# Antibody contacts on an archaeal SRP19 protein

A tryptophan flanked by glutamates marks this binding site, sitting in a loop near a helix rich in charged and polar side chains. The target is a signal recognition particle subunit of the SRP19/SEC65 family from Methanobrevibacter sp., and the binder is an antibody Fv. Nothing here is measured experimentally: structures and binding effects are both computed.

Target sequence: MITIWPQYLNKNLTLKEGRKIAKEDAVKDPTLSDVERAVKRLGLKHSVQKEVSYPGKWYEKSGRILVEWEGTKLELIREVSSEIKQMRN

Starting antibody: VH: QVQLQQPGAELVKPGASVKLSCKASGYTFTYYRLNWVKQRPGQGLEWIGNVVTYSGETNYNEKFKNKATLTVDTSSSTAYMQLSSLTSDDSAFYYCVRELGGRLGYWGQGTLVTVSA VL: EIVMTQAAPSVPVTPGESVSISCRSSKSLKISYGNTYLNWFLQRPGQSPQLLIYRLSNRFSGVPDRFSGSGSETAFTLRTSRVEAEDVGVYYCMQSLERPFTFGSGTKLELK

Co-folded model of the target and the binder:
Amino acid sequence: MITIWPQYLNKNLTLKEGRKIAKEDAVKDPTLSDVERAVKRLGLKHSVQKEVSYPGKWYEKSGRILVEWEGTKLELIREVSSEIKQMRN
Amino acid sequence: QVQLQQPGAELVKPGASVKLSCKASGYTFTYYRLNWVKQRPGQGLEWIGNVVTYSGETNYNEKFKNKATLTVDTSSSTAYMQLSSLTSDDSAFYYCVRELGGRLGYWGQGTLVTVSA
Amino acid sequence: EIVMTQAAPSVPVTPGESVSISCRSSKSLKISYGNTYLNWFLQRPGQSPQLLIYRLSNRFSGVPDRFSGSGSETAFTLRTSRVEAEDVGVYYCMQSLERPFTFGSGTKLELK
């Protein structure tokens, strides 16, 4: 199981704030619902944890998605971001 | 080493049905969609549809909606496509293809279906 | 559905040359976020297709760096430098922007 936080793909966050991919690969303000829908559209088995906060002083309960994945975590984040971009077209 | 194993050929009669198999190995079957693609000799490639392997949810090209039925058996890591009411237009190679986000990265070797009286 | 057009049915090439193969789509494959959903495949004689390029310019795993993809919203080019004998076959473009996924008719790369 790989954890995907919305912060990982957020164009409006710095790397220190939690973004894990380049800004050009990221999306503006992804929601938990955006991530969940993207993971579902990719055909990936997953579960949702709505009432949890991103580590390190984040006061918002953004939630996270747990994904069954056997590639690299970075690869998954990029694929989820690409899917959200396509969803928002 | 991702492998999608398909039988080489199927000879079938007009009006009959055939069920093509695609056995996956070298990866976790339920982690990727499987797609099916048709190629008639001398013609291009046509996307038939795909299946979400952990749930069985399908998406069909409208052209094939009444021709093809896609299923999976997760216990054997095998995908199936049934083709019904076969005609000579159904004579073709049929490939199964592992998909991630529209990337059709790993292809079976294809099954040649020949519809002949 | 999106129609993919490969106007040239074949392109002759001398080993060691560079060659370009063209493809057009009936609709823009580029989204507002900058991604372009155009893919390239090679089918060698007697083999199944293999993915070369996805999302316009990304080489798939194991694909030599002599292959590159480029293009605009509706016009696309696959380029291969220093053509080798193993590059002979039929090249297909495919759009993955929306379902159904659709392929061009193919362009055969032939040695002179």
């Amino acid at each position: 199981m790989i954890t995907i936080w919305p912060q990982y793909l957020n164009k409006n966050l710095t790397l220190k704030e939690g973004r894990k991919i380049a800004k050009e690969d990221a999306v503006k303000d992804p929601t938990l619902s955006d991530v969940e829908r993207a993971v579902k559209r990719l055909g990936l088995k997953h579960s949702v944890q709505k009432e949890v906060s991103y580590p390190g002083k984040w006061y918002e309960k953004s939630g996270r998605i747990l994904v069954e994945w056997e590639g690299t975590k970075l690869e998954l984040i990029r694929e989820v971001s690409s899917e959200i971009k396509q969803m928002r077209n | 080493q991702v492998q999608l194993q398909q039988p080489g050929a199927e000879l079938v009669k007009p009006g009959a049905s055939v069920k093509l198999s695609c056995k996956a190995s070298g990866y976790t079957f339920t982690y990727y969609r499987l797609n099916w693609v048709k190629q008639r000799p001398g013609q291009g490639l046509e996307w038939i549809g795909n299946v979400v392997t952990y749930s069985g949810e399908t998406n069909y090209n409208e052209k094939f909606k009444n021709k093809a039925t896609l299923t999976v058996d997760t216990s054997s890591s095998t995908a199936y496509m049934q083709l019904s009411s076969l005609t000579s237009d159904d004579s073709a190679f049929y490939y199964c293809v592992r998909e991630l986000g529209g990337r059709l990265g790993y292809w079976g070797q294809g099954t040649l279906v020949t519809v002949s009286a | 559905e999106i129609v993919m057009t490969q106007a040239a049915p074949s392109v002759p090439v001398t080993p060691g040359e560079s060659v370009s193969i063209s493809c057009r789509s009936s609709k823009s494959l580029k989204i507002s976020y900058g991604n372009t959903y155009l893919n390239w495949f090679l089918q060698r004689p007697g083999q199944s297709p293999q993915l070369l390029i996805y999302r316009l310019s990304n080489r798939f795993s194991g694909v030599p760096d002599r292959f590159s993809g480029s293009g605009s919203e509706t016009a696309f080019t696959l380029r291969t430098s220093r053509v080798e004998a193993e590059d002979v076959g039929v090249y297909y473009c495919m759009q993955s922007l929306e379902r159904p996924f659709t392929f061009g008719s193919g362009t055969k790369l032939e040695l002179k």

Antibody residues carry the label VH or VL and are numbered sequentially along each chain. Unlabelled residues belong to the target. Each candidate is built on and compared with the template, the best design so far.

## CDR-H1, CDR-L1 and their neighbours

What does VH R33P do? The arginine, in CDR-H1, hydrogen bonds to the backbone of R41 and rests against G43.

Prediction: The swap is predicted to stabilize the complex greatly, and this candidate becomes the template. Proline keeps the G43 contact without the hydrogen bond. Elsewhere, VL Y33 reaches V27 and the K28 backbone, while VL N35 loses its bond to S82. A compact, rigid residue may fit beside G43 better than a long, charged one.

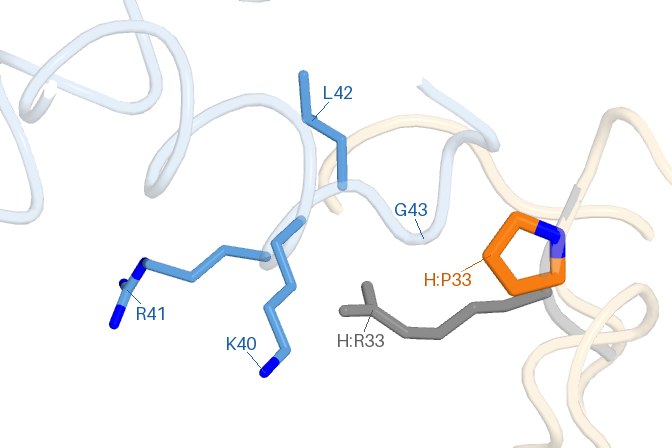
VH R33P near target R41 and G43, with the old side chain gray, the new one orange and target residues blue. Only one of the repeated predictions is pictured each time, with dashes for its possible hydrogen bonds; a bond that most other predictions lack is treated as absent in the text.

How does VH E57D/VL I31Y fare? The glutamate has no lasting target contact, and the isoleucine lies against K85 and N89.

Prediction: Strong destabilization is expected. The aspartate stays out of contact, while the tyrosine keeps the old partners and adds Q86, bonding to its backbone. However, VL S32 loses its bond to N89, and VL Y33 leaves V27 and K28. The larger ring may displace CDR-L1, though neither swap is tested alone.

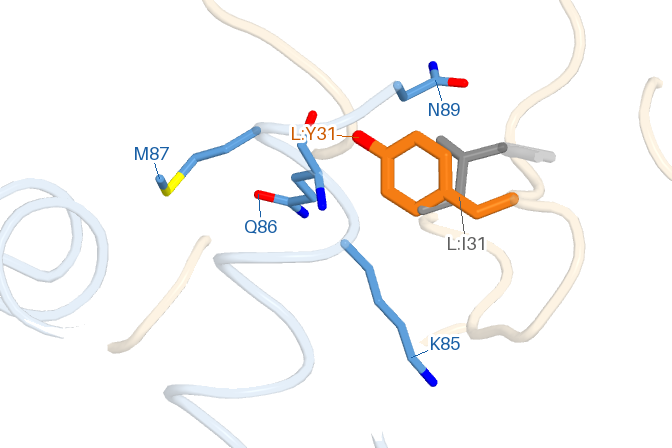
VL I31Y with target K85, Q86 and N89.

What follows from VH R103K/VL I31V? The arginine, in CDR-H3, forms salt bridges with E75 and E79, and the isoleucine touches K85 and N89.

Prediction: The pair is predicted to stabilize the complex, and both swaps enter the template. Lysine pairs only with E79, and valine retains K85 and N89. VH L100 gains L42 and L44, and VL N35 regains S82, although VL S32 releases N89 and VL Y33 releases V27 and K28. Better hydrophobic packing may outweigh these losses, but neither swap can be credited separately.

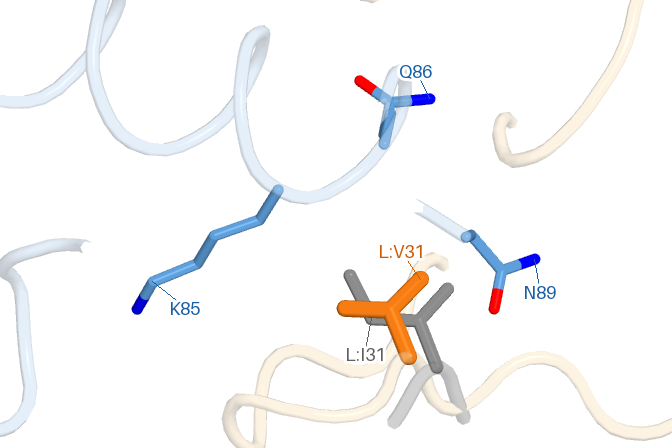
VL I31V beside target K85, Q86 and N89.

What happens with VH P33W/VL K30L? The proline sits against G43, and the lysine only grazes N89.

Prediction: This candidate is predicted to destabilize the complex severely. No reliable binding arrangement emerges, so its contacts are unknown. One possibility is that tryptophan is too large for the space beside G43.

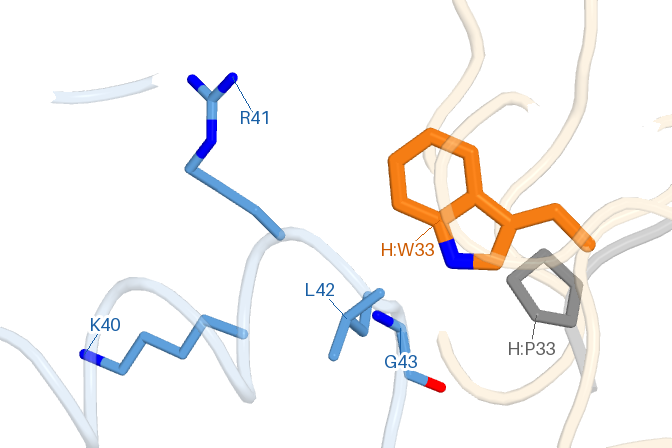
VH P33W with target residues K40 through G43.

## CDR-H1 and the tryptophan loop

What is the effect of VH Y27W? The tyrosine makes only glancing contact with E70.

Prediction: Computed stability is essentially unchanged, and the template keeps tyrosine. Tryptophan also just brushes E70, suggesting that a larger ring finds little to use at this edge.

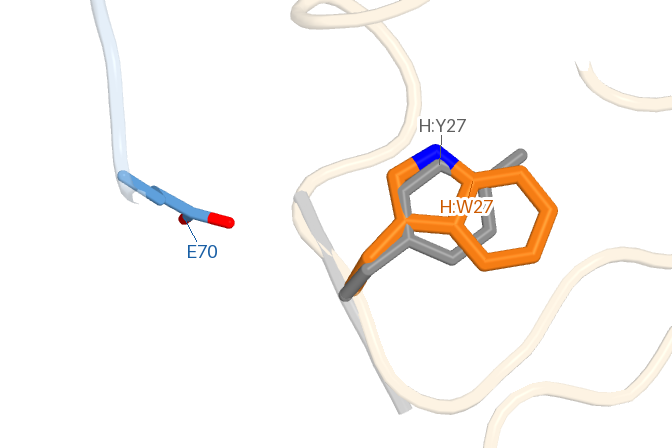
VH Y27W near target E70.

How does VH Y27R/Y31N compare? VH Y27 skims E70, whereas VH Y31 lies across E68, W69 and E70.

Prediction: Together, the swaps are expected to destabilize the complex. Arginine engages E70 through a salt bridge, packing and a bond to its backbone. Asparagine also hydrogen bonds to E70, but the aromatic packing is gone. The added polar contacts probably do not repay that loss.

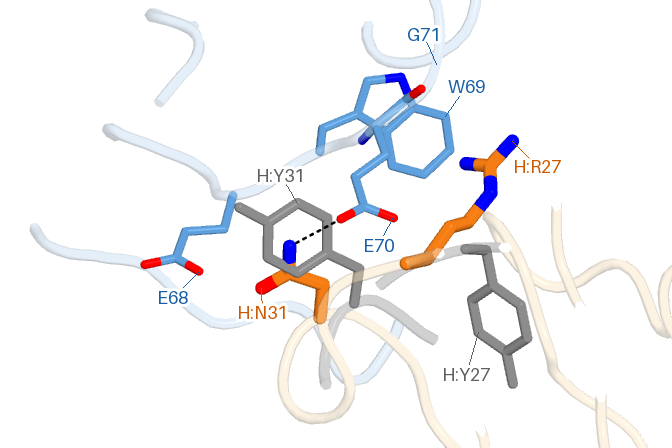
VH Y27R/Y31N along target E68, W69 and E70.

What comes of VH Y31P/Y54W? VH Y31 covers E68 through E70, and VH Y54, in CDR-H2, leans on L44 and K45.

Prediction: The modelled complex is greatly destabilized. Tryptophan keeps L44 and K45 and bonds to the G43 backbone, and VH T28 gains packing against E70. Proline, though, scarcely reaches G43, L44 and E68, and VH Y32 loses W69. Stripping aromatic cover from W69 is a likely cause.

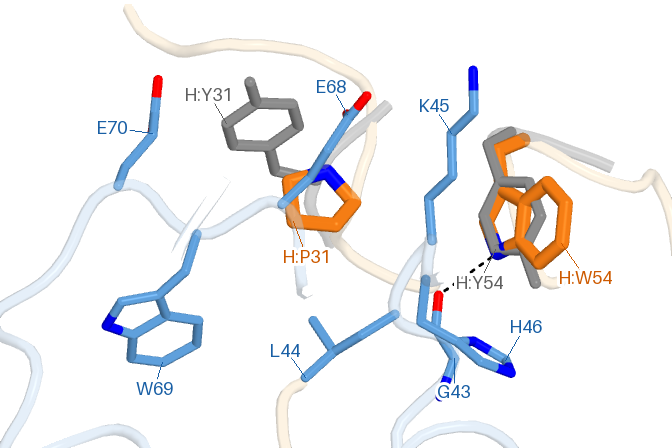
VH Y31P/Y54W with target G43 through H46 and E68 through E70.

## CDR-H3 and the light chain along the helix

What does VH V52N/K103R change? The valine contacts G43, and the lysine pairs with E79.

Prediction: The swaps are predicted to destabilize the complex strongly. Asparagine still meets G43, and arginine bridges to E75 as well as E79, but VH L100 loses L42 and L44. That packing appears with lysine and disappears with arginine, hinting that arginine shifts CDR-H3. The polar asparagine may also carry a cost.

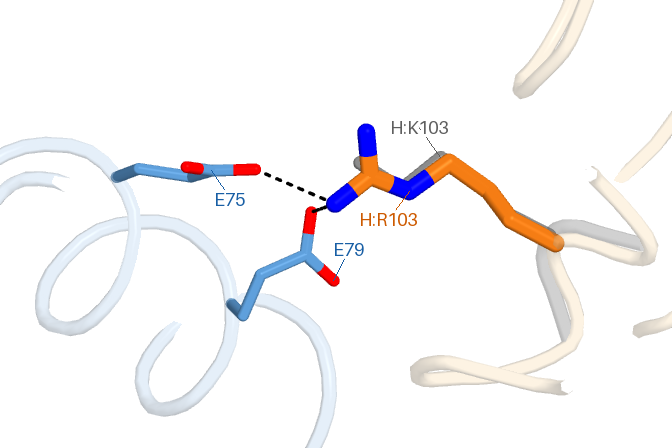
VH K103R facing target E75 and E79.

What about VH G101F/VL Y37H? The glycine lightly touches L42, E79 and E83. The tyrosine hydrogen bonds to the side chain and backbone of S82 and rests on Q86.

Prediction: A large destabilization is computed. Phenylalanine contacts L42, W69 and E79, while histidine bonds to Q86 in place of S82. VH Y32 gains E70 and VL V31 gains Q86, but VH T28 loses its bonds to E70 and VH Y31 leaves W69. Lost S82 bonding, a nudge to CDR-H1 from the added bulk, or both could be responsible.

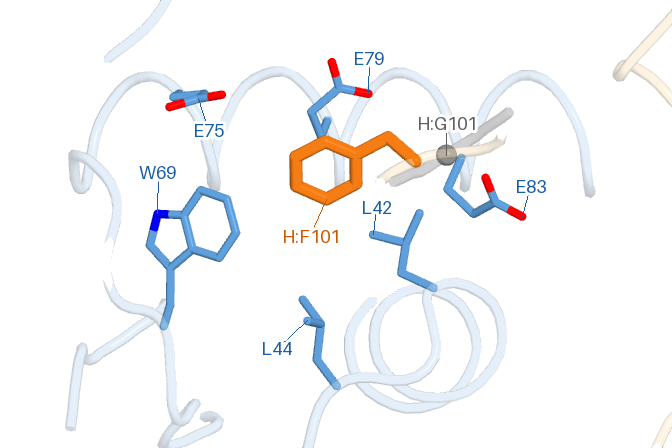
VH G101F among target L42, W69 and E79.

How does the complex respond to VH V52N/VL L97V? VH V52 lies on G43, and VL L97 bonds to Q86 through its own backbone.

Prediction: This pair is expected to destabilize it. The backbone bond survives and VL S32 gains one to N89, but asparagine hardly reaches G43. Both candidates carrying VH V52N fall behind, so a nonpolar side chain may suit that spot better.

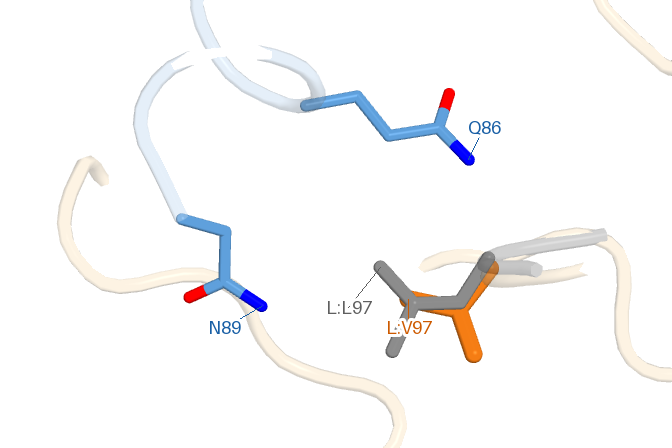
VL L97V near target Q86 and N89.

What results from VH K103P/VL N35D? The lysine forms a salt bridge with E79, and the asparagine hydrogen bonds to S82.

Prediction: The complex is predicted to be heavily destabilized. Aspartate keeps the S82 bond and VH Y32 gains one to the E70 backbone, but proline has no persistent partner and VH L100 loses E79. Removing a positive charge and adding a negative one probably works poorly against the acidic part of this helix.

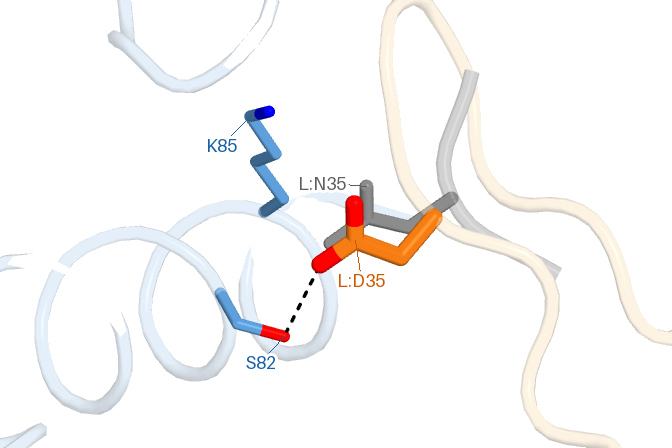
VL N35D beside target S82 and K85.

## Around the G43 loop

What does VH Y54I/VL L97N bring? The tyrosine lies against L44 and K45, and the leucine's backbone bonds to Q86.

Prediction: Severe destabilization is predicted, with no dependable placement of the antibody. A branched isoleucine may fail to replace the broad ring, but there are no trustworthy contacts to show which swap matters.

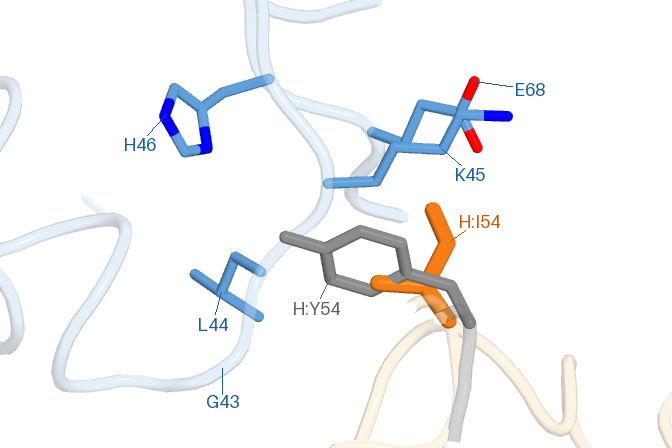
VH Y54I, overlaid on the template's pose, near target L44 and K45.

How does VH P33Y/Y54W turn out? The proline touches G43, and the tyrosine touches neighbouring L44 and K45.

Prediction: These swaps are expected to destabilize the complex greatly, and the binding geometry is uncertain. As with VH P33W, a ring may crowd G43, although each of these aromatic swaps comes with a second change.

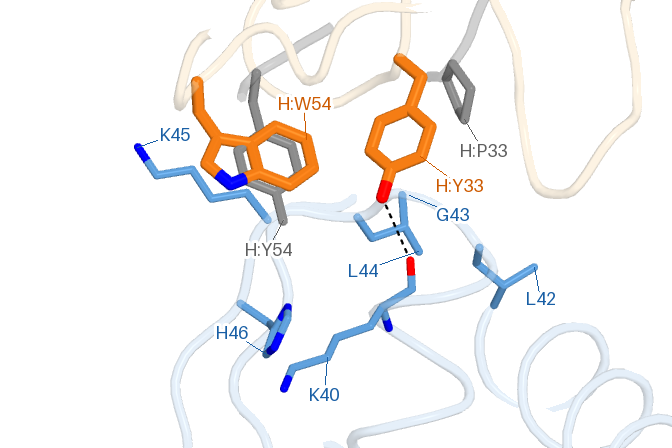
VH P33Y/Y54W around target G43, L44 and K45.

What is the outcome of VH E57Q/G101I? In this template the glutamate grazes K40, and the glycine just reaches L42, E79 and E83.

Prediction: The candidate is computed to destabilize the complex sharply, and its contacts cannot be assigned with confidence. Considered alongside VH G101F, it suggests that CDR-H3 may need glycine's small size or flexibility.

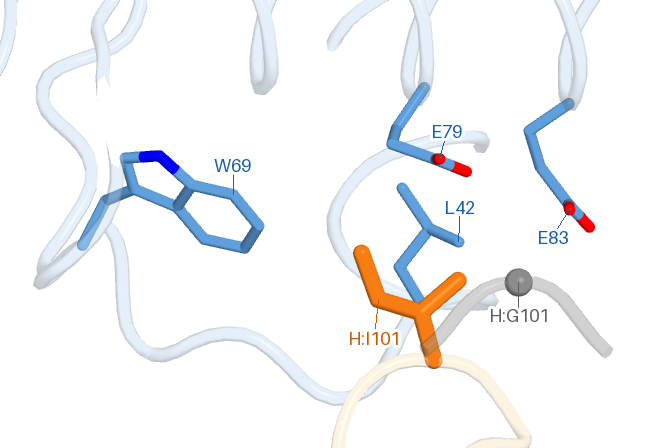
VH G101I with target L42, W69, E79 and E83.

What does VH L100E do? The leucine nestles among L42, L44, W69 and E79.

Prediction: This swap alone is predicted to destabilize the complex strongly. Glutamate gives up that packing and sits near the similarly charged E75, while VH Y32 loses W69. Lost hydrophobic contact and charge repulsion probably act together.

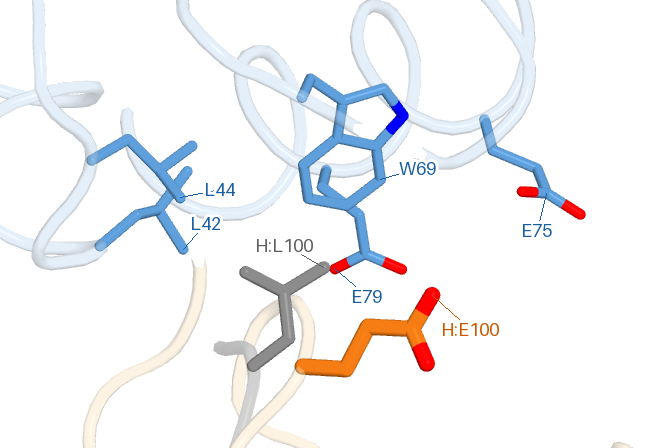
VH L100E among target L42, L44, W69, E75 and E79.

How does VL R99K fare? The arginine, in CDR-L3, has only faint contact with R41.

Prediction: Modelled stability stays about level, so the template stands. Lysine makes no consistent contact, which suggests that this side chain contributes little to the interface.

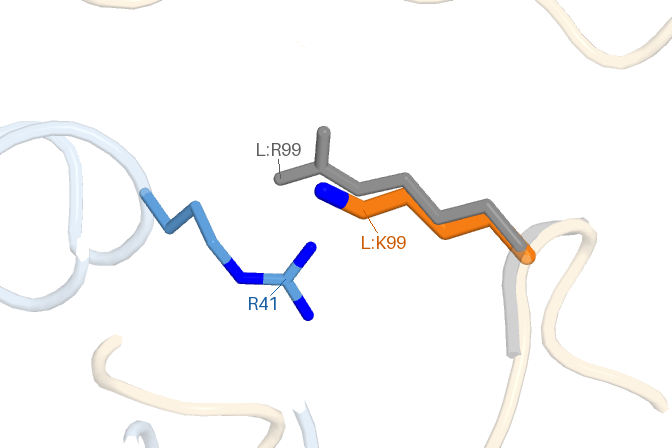
VL R99K near target R41.

## The whole interface

The best design carries VH R33P/R103K and VL I31V. It is predicted to form a far more stable complex than the starting antibody, and its interface is modelled with confidence.

Final antibody: VH: QVQLQQPGAELVKPGASVKLSCKASGYTFTYYPLNWVKQRPGQGLEWIGNVVTYSGETNYNEKFKNKATLTVDTSSSTAYMQLSSLTSDDSAFYYCVRELGGKLGYWGQGTLVTVSA VL: EIVMTQAAPSVPVTPGESVSISCRSSKSLKVSYGNTYLNWFLQRPGQSPQLLIYRLSNRFSGVPDRFSGSGSETAFTLRTSRVEAEDVGVYYCMQSLERPFTFGSGTKLELK

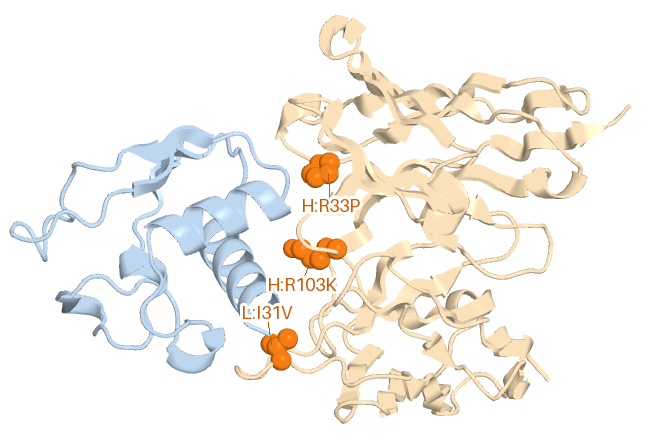
The final complex, with the target pale blue, the binder pale orange and the side chains changed from the start shown as orange spheres.

At the centre, the predictions favor a hydrophobic side chain, VH L100, against L42, L44 and W69. Aromatic VH Y31 and VH Y32 cover the tryptophan loop, VH T28 hydrogen bonds to E70, and VH Y54 lies over L44 and K45. Beside G43 they favor compact, nonpolar VH P33 and VH V52.

Along the helix, the favored design offers E79 positive partners in VH K103 and VL R55. VL N35 and VL Y37 hydrogen bond to S82, the backbones of VL S96 and VL L97 hold Q86, and a modestly sized VL V31 meets K85 and N89.

The predictions argue against negative charge at VH 100, bulk at VH 33 or VH 101, and removing the rings at VH 31 or VH 54. Of these preferences, only proline over arginine at VH 33 and leucine over glutamate at VH 100 rest on single swaps. New hydrogen bonds and salt bridges generally appear to be a poor trade when they cost packing around L42, L44 and W69.